Student: The target is the LmrA/YxaF-like C-terminal domain-containing transcriptional regulator from Streptosporangiales.

Target sequence: MDGCPVTTTALETVGRAPDIQQAVAQAFEHWRGLVSDRLRRAGIAEDDARDLACTVINTLEGAELAAQFSRTEKPLEIAGTHLARLINSYR

Starting minibinder: MKKEELEKLKRAIRILKALIYVLEVAAEDLDDEDIKELFRELVEEIKKLAKEAEEIIEEEEKR

Here is the predicted structure of the unmutated complex.
């Protein structure tokens, strides 16, 4: 692959961007895609992999905010443990 | 870089570090070794990006 212009631009934008807000949004779309792709490669059906990846990213954002308010990493630990249990249920 | 934009980058880095933590916890509890390995590979990619973003913050704070 000669490197997709969209993918390359997203990575370069996050690292060197004058428009940081757009770069962050593009990075999260990229990360969701990577999670979805990895789950699909592991044999999870495409629609489920897409929805699980969305769940991972959405849960993370909420857990990070909760961890920040409580000043502990417990919400992140809970998220990781239960996301793994959820993913295991598809295998 | 404006102060508002720098704060958004700092928040993005906190979220990336939280993603790393969550994926590492999940990898320990995943039953499937292939998924564990894929999550560990993803963690390393995200760590690299977070380091690059931190370097941008250091450069901006020198101004």
């Amino acid at each position: 692959m000669d490197g997709c212009p969209v993918t390359t631009t997203a990575l370069e934008t996050v690292g060197r961007a004058p428009d940081i807000q757009q770069a962050v949004a593009q990075a999260f779309e990229h990360w969701r895609g990577l999670v979805s792709d990895r789950l699909r490669r592991a044999g999870i059906a495409e629609d489920d992999a897409r929805d699980l990846a969305c769940t991972v990213i959405n849960t993370l954002e909420g857990a990070e905010l909760a961890a920040q308010f409580s000043r502990t990493e417990k919400p992140l630990e809970i998220a990781g443990t239960h996301l793994a249990r959820l993913i295991n249920s598809y295998r | 870089m404006k102060k508002e934009e720098l704060e958004k980058l700092k928040r993005a880095i906190r979220i990336l570090k939280a993603l790393i933590y969550v994926l590492e916890v999940a990898a320990e509890d995943l039953d499937d070794e292939d998924i564990k390995e894929l999550f560990r590979e993803l963690v390393e990619e995200i760590k690299k990006l977070a380091k690059e973003a931190e370097e941008i913050i250091e450069e901006e704070e020198k101004r």

Tutor: Every structure and outcome here is predicted; none comes from measurement.

Student: Does the binder bind the target better with the mutation I15L?

Tutor: Yes, it is predicted to bind better, and this variant becomes the current lead. On the binder's first helix, both side chains sit against target F28 and E64. Leucine's branching may suit the helix or the site better, but the unchanged contacts don't explain the gain.

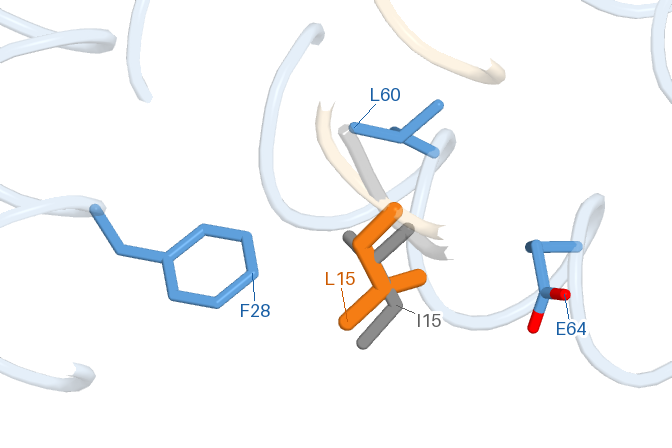
I15L beside target F28, L60 and E64, with the old side chain gray, the new one orange and target residues blue. Dashes in these pictures mark polar contacts in a single prediction; the text follows the consensus of the predictions, so the two can differ.

Student: How does D29K with L42I and E52I rank against the current lead?

Tutor: They look equivalent in the predictions, so the lead stays. Binder K29 keeps the backbone hydrogen bond to target N88 and adds a hydrogen bond to T81. On the second helix, I42 meets target W31, whereas leucine only grazes L34 and V35. Position 52 makes no lasting contact either way. Binder L16 loses target W31, so gains and losses may cancel.

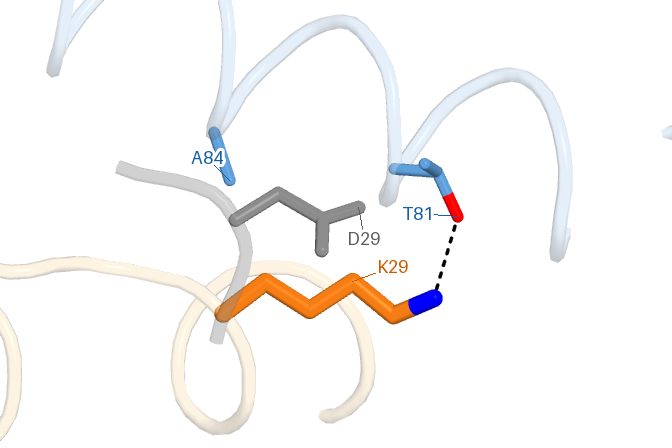
D29K beside target T81 and A84.

Student: Does a variant with A18G, L42Y and I46W gain or lose affinity?

Tutor: It loses predicted affinity and is dropped. Both new rings reach target W31, but the binder shifts, and its first helix loses contacts with target V24, F28 and W31. Glycine also gives up most of alanine's contact with target E64 and L76. Crowding or a more flexible helix could be responsible.

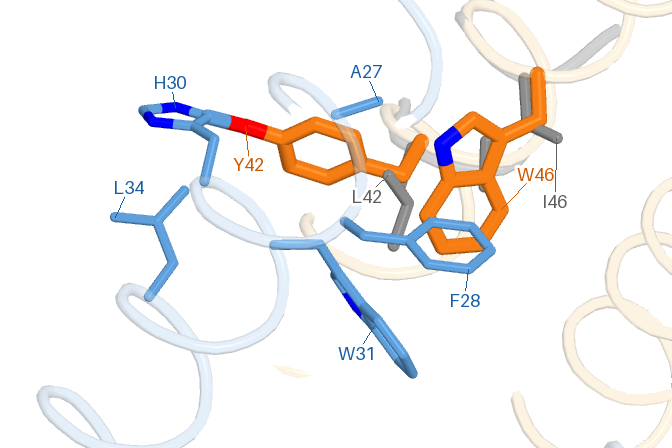
L42Y and I46W near target A27, F28, H30, W31 and L34, with the old binder laid onto the new pose.

Student: Can I order I46A without worrying about losing binding?

Tutor: Yes, binding is expected to improve greatly, and this becomes the current lead. Isoleucine here has no steady target contact, while alanine rests against target W31. Binder L16 also gains target V24 and F28. The smaller side chain probably lets both helices settle around this hydrophobic patch.

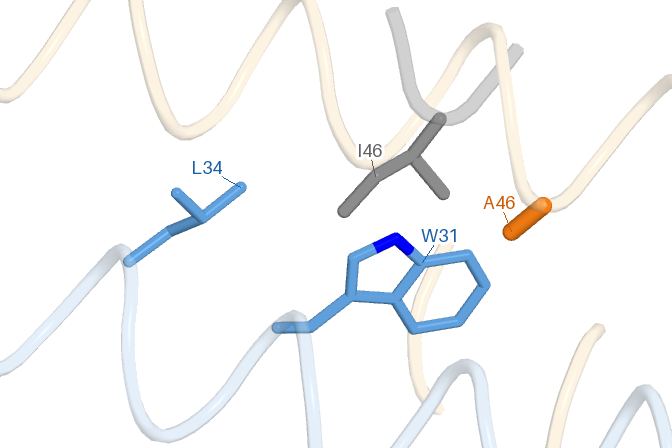
I46A beside target W31 and L34.

Student: Does Y21K make it bind better?

Tutor: No, predicted binding is about the same, so tyrosine stays. Both residues lie along target E73, L76 and E77 from the first helix. Lysine adds a salt bridge to E73, but binder E59 loses one with target R16, which may offset it.

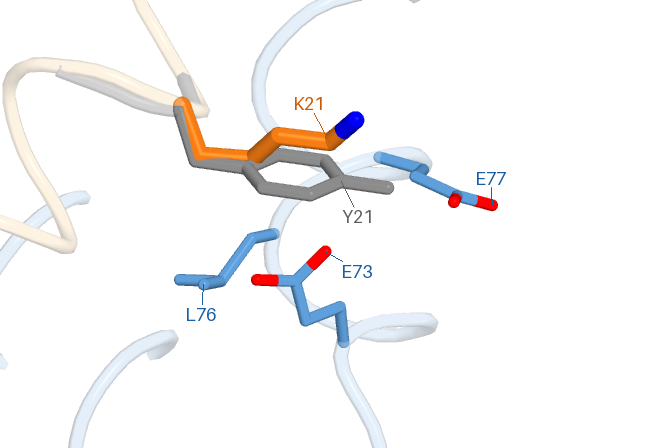
Y21K beside target E73, L76 and E77.

Student: Which binds more strongly, D29K alone or the current lead?

Tutor: Neither, as modelled, so the lead is unchanged. At the end of the first helix, lysine adds contact with target T81. The hydrogen bond to target N88 persists through the binder's backbone, which may be why the side chain matters little.

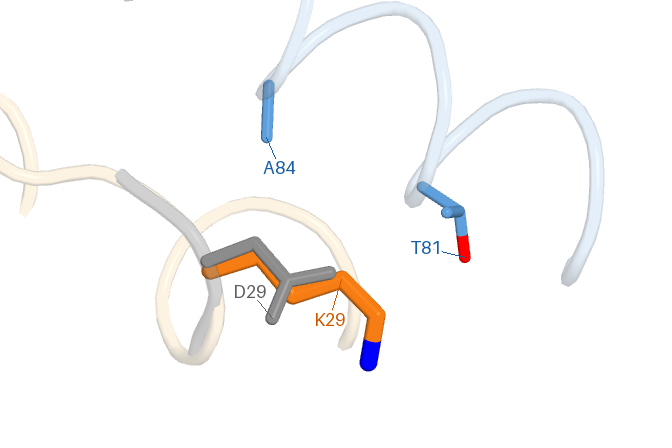
D29K near target T81 and A84.

Student: Is affinity gained or lost with I35R?

Tutor: A large loss is predicted, so isoleucine stays. Early in the second helix, it nestles against target L39 and A42. Arginine leaves L39, reaching target I44 and hydrogen bonding to the backbone of I87 and Y90, while several first-helix contacts disappear. Those bonds probably cannot repay the cost of putting a long, charged side chain in a hydrophobic site.

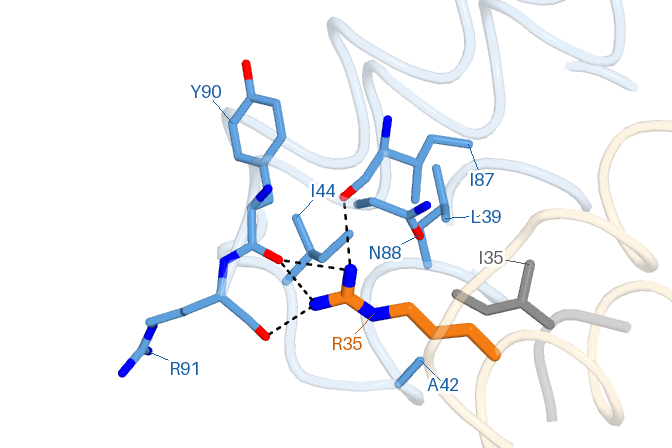
I35R among target L39, A42, I44, I87 and Y90.

Student: Can I order D29N, D34Q and I56E together without losing binding?

Tutor: No, binding is expected to drop, so the lead stands. Binder N29 keeps its backbone bond to target N88, but Q34 loses the one D34 makes to target R38. Late in the second helix, I56 lies against target R16 and I20, while glutamate only brushes I20. Either loss could contribute.

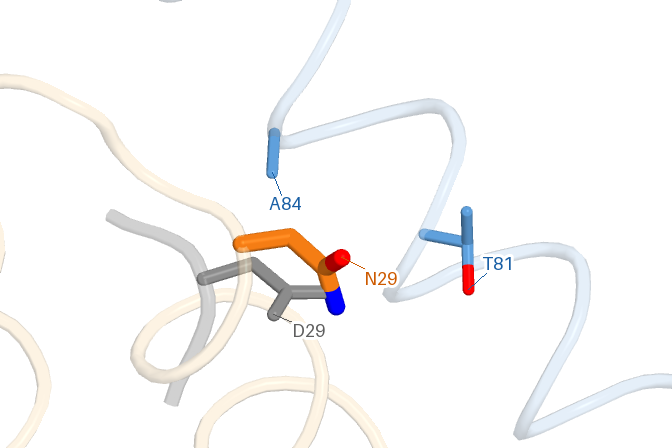
D29N beside target T81 and A84.

Student: Is binding better with K8M?

Tutor: No, it is computed to be about the same, and lysine stays. Both side chains reach target Q21 from the first helix, suggesting that this contact needs no charge.

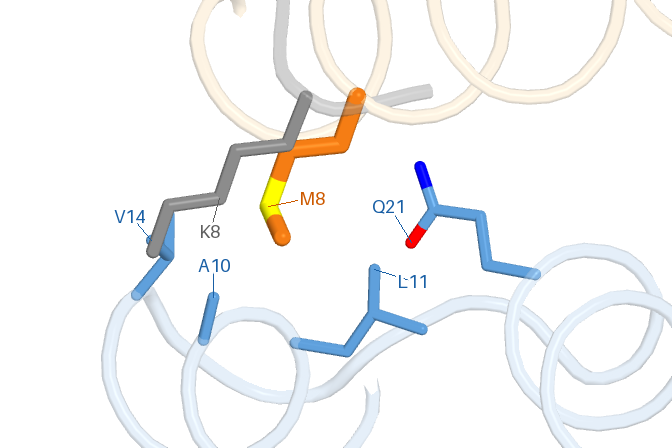
K8M near target A10, L11, V14 and Q21.

Student: Rank L42I with E52I and I57V against the current lead.

Tutor: The variant is predicted to bind more strongly and becomes the current lead. Binder position 42 keeps its contact with target W31, and 57 has no steady partner before or after. Binder E52 only skims target I20, whereas I52 rests on target L11. That hydrophobic contact may help, though no mutation is isolated. L42I and E52I give no gain earlier, alongside D29K and before I46A, so context may matter.

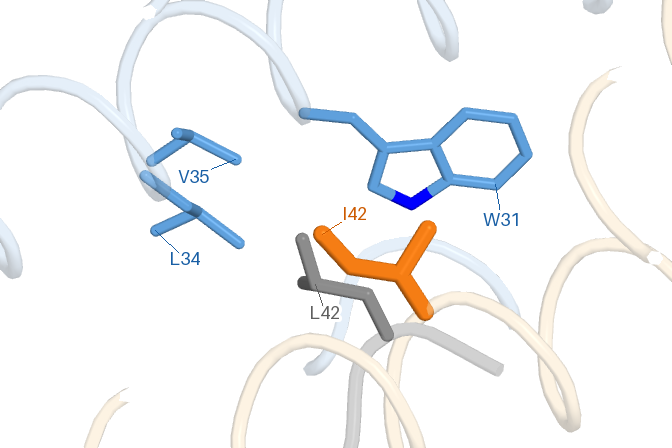
L42I beside target W31, L34 and V35.

Student: Does L38Y gain or lose affinity?

Tutor: It loses affinity in the predictions, so leucine stays. From the second helix, leucine spans target L34, V35 and R38, while tyrosine keeps only R38. The larger ring seems a poorer fit against the two aliphatic residues.

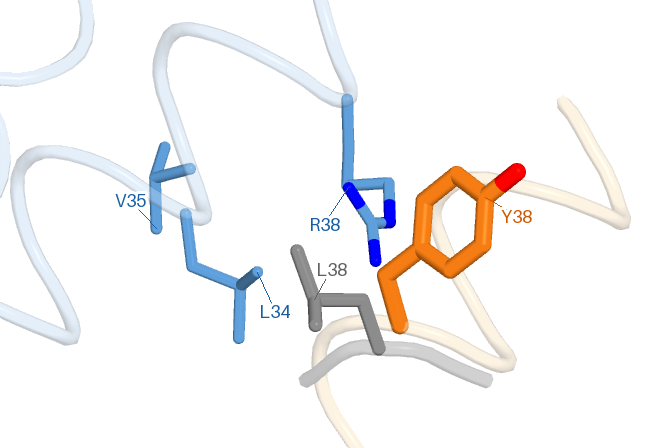
L38Y beside target L34, V35 and R38.

Student: Could I order R14K, L15A and D32E without sacrificing binding?

Tutor: Yes, binding is expected to hold steady, though the lead stays. Binder K14 loses arginine's salt bridge to target E64, and A15 keeps target F28 but not E61. In the binder's loop, E32 preserves the salt bridge to target R91. The contacts don't explain why the losses cost so little.

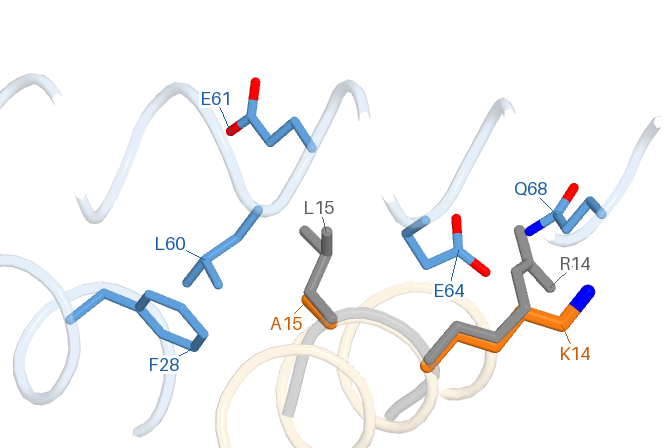
L15A and R14K near target F28, E61, E64 and Q68.

Student: Does V22T improve binding?

Tutor: No, modelled binding is about the same, so valine stays. In the first helix, valine touches target L60, L76 and A79, and threonine keeps L60 and A79. Their similar shape may make the hydroxyl tolerable.

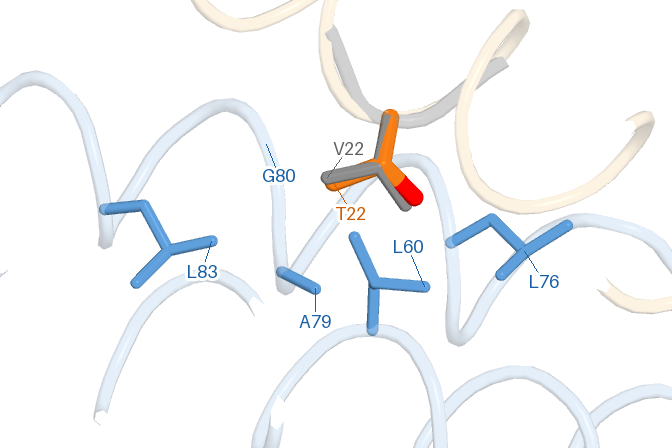
V22T among target L60, L76 and A79.

Student: Which is stronger, the current lead or a variant with L30V, D32T and K48G?

Tutor: Neither is predicted to be stronger, so nothing carries forward. In the loop, V30 keeps target A84 but loses I87, and T32 trades the salt bridge with target R91 for a hydrogen bond. On the second helix, G48 loses target T7. Binder D31 takes over the salt bridge and F39 reaches target I87, which may compensate.

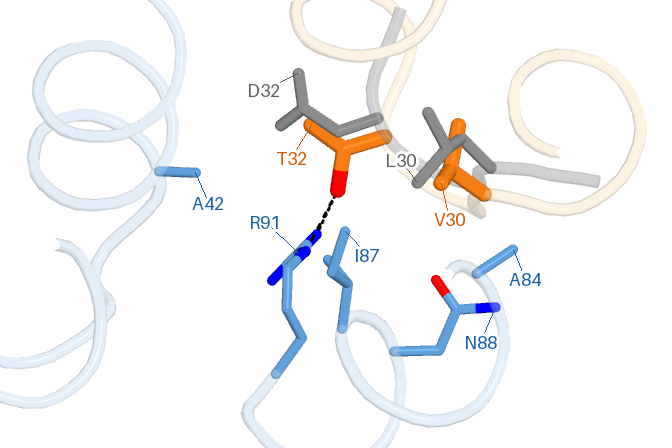
L30V and D32T near target A84, I87, N88 and R91.

Student: Do K8M, L15I and E45Q together gain or lose affinity?

Tutor: Neither gain nor loss is predicted, and the lead holds. Binder M8 sits more firmly on target Q21, and I15 adds target E64 to F28 and E61. On the second helix, Q45 still touches target W31 but loses P5 and T7, and its hydrogen bond moves from W31 to the backbone of target M1. The other mutations might mask a cost of undoing I15L.

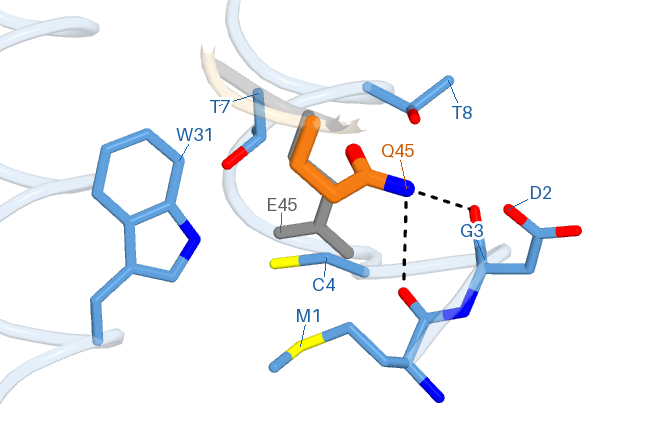
E45Q near target M1, T7 and W31.

Student: Can I order L19A, L30V and I35V without weakening binding?

Tutor: Yes, predicted binding holds, though the lead is unchanged. On the first helix, A19 keeps target F28 but loses W31 and L60. Binder V30 keeps target I87 but not A84, and binder V35 still meets target L39. New contacts, including binder L49 with target W31, may make up for the smaller side chains.

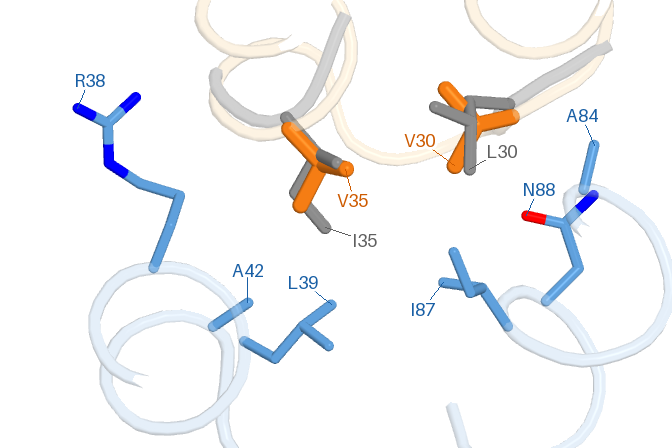
I35V and L30V near target L39, A42, A84 and I87.

Student: Does it bind better with A18W, E45Y and L49W?

Tutor: No, it is predicted to bind far worse, and the variant is dropped. Binder W18 adds target L76 to E64, and W49 adds target A23 to V24. However, Y45 loses the hydrogen bond to target W31 and contact with P5 and T7, and binder R14 loses its salt bridge to target E64. The rings may crowd the interface, but none can be blamed alone.

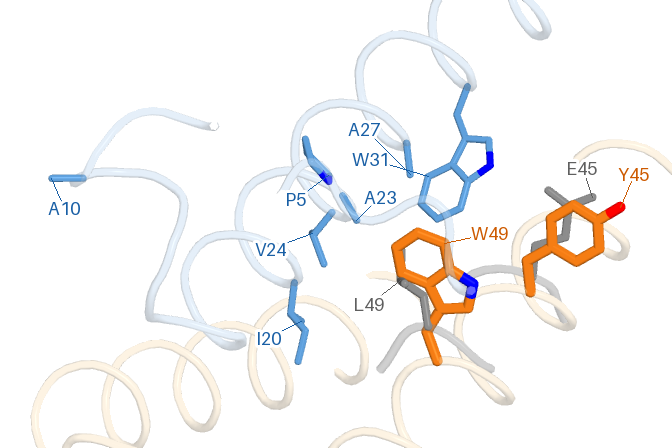
L49W and E45Y near target P5, A23, V24 and W31.

Student: Which design is best overall?

Tutor: The one carrying I15L, L42I, I46A, E52I and I57V, which is predicted to bind far better than the start.

Final sequence: MKKEELEKLKRAIRLLKALIYVLEVAAEDLDDEDIKELFREIVEEAKKLAKIAEEIVEEEEKR

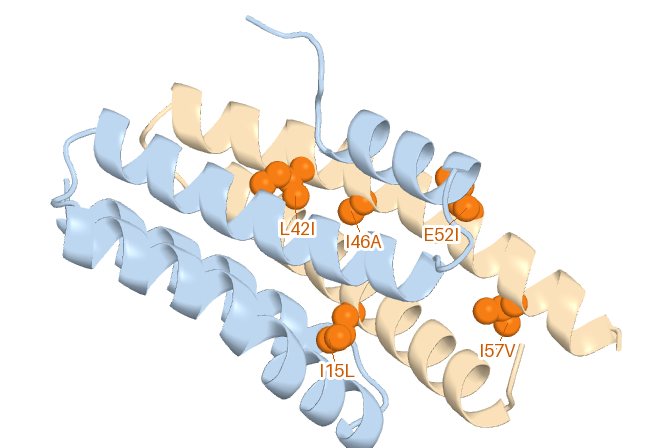
The final complex, with the target pale blue, the binder pale orange and side chains that differ from the start as orange spheres.

Student: What does this target want from a binder?

Tutor: The predictions favor aliphatic side chains around target V24, F28 and W31, supplied by binder L15, L16, L19, I42 and A46. The clearest preference is for a small residue at 46. Leucine beats isoleucine at 15 as a single mutation, although 15 and 19 both accept alanine in combinations. The predictions also favor a compact hydrophobic residue at 35 against target L39, leucine at 38 against target L34 and V35, and possibly isoleucines at 52 and 56.

Around that core, binder R14, D32 and E45 make polar contacts with target E64, R91 and W31, though each can be replaced in some combination. Positions 8, 21, 22 and 29 tolerate the single mutations tried. The predictions argue against arginine at 35, tyrosine at 38 and several new aromatic rings at once.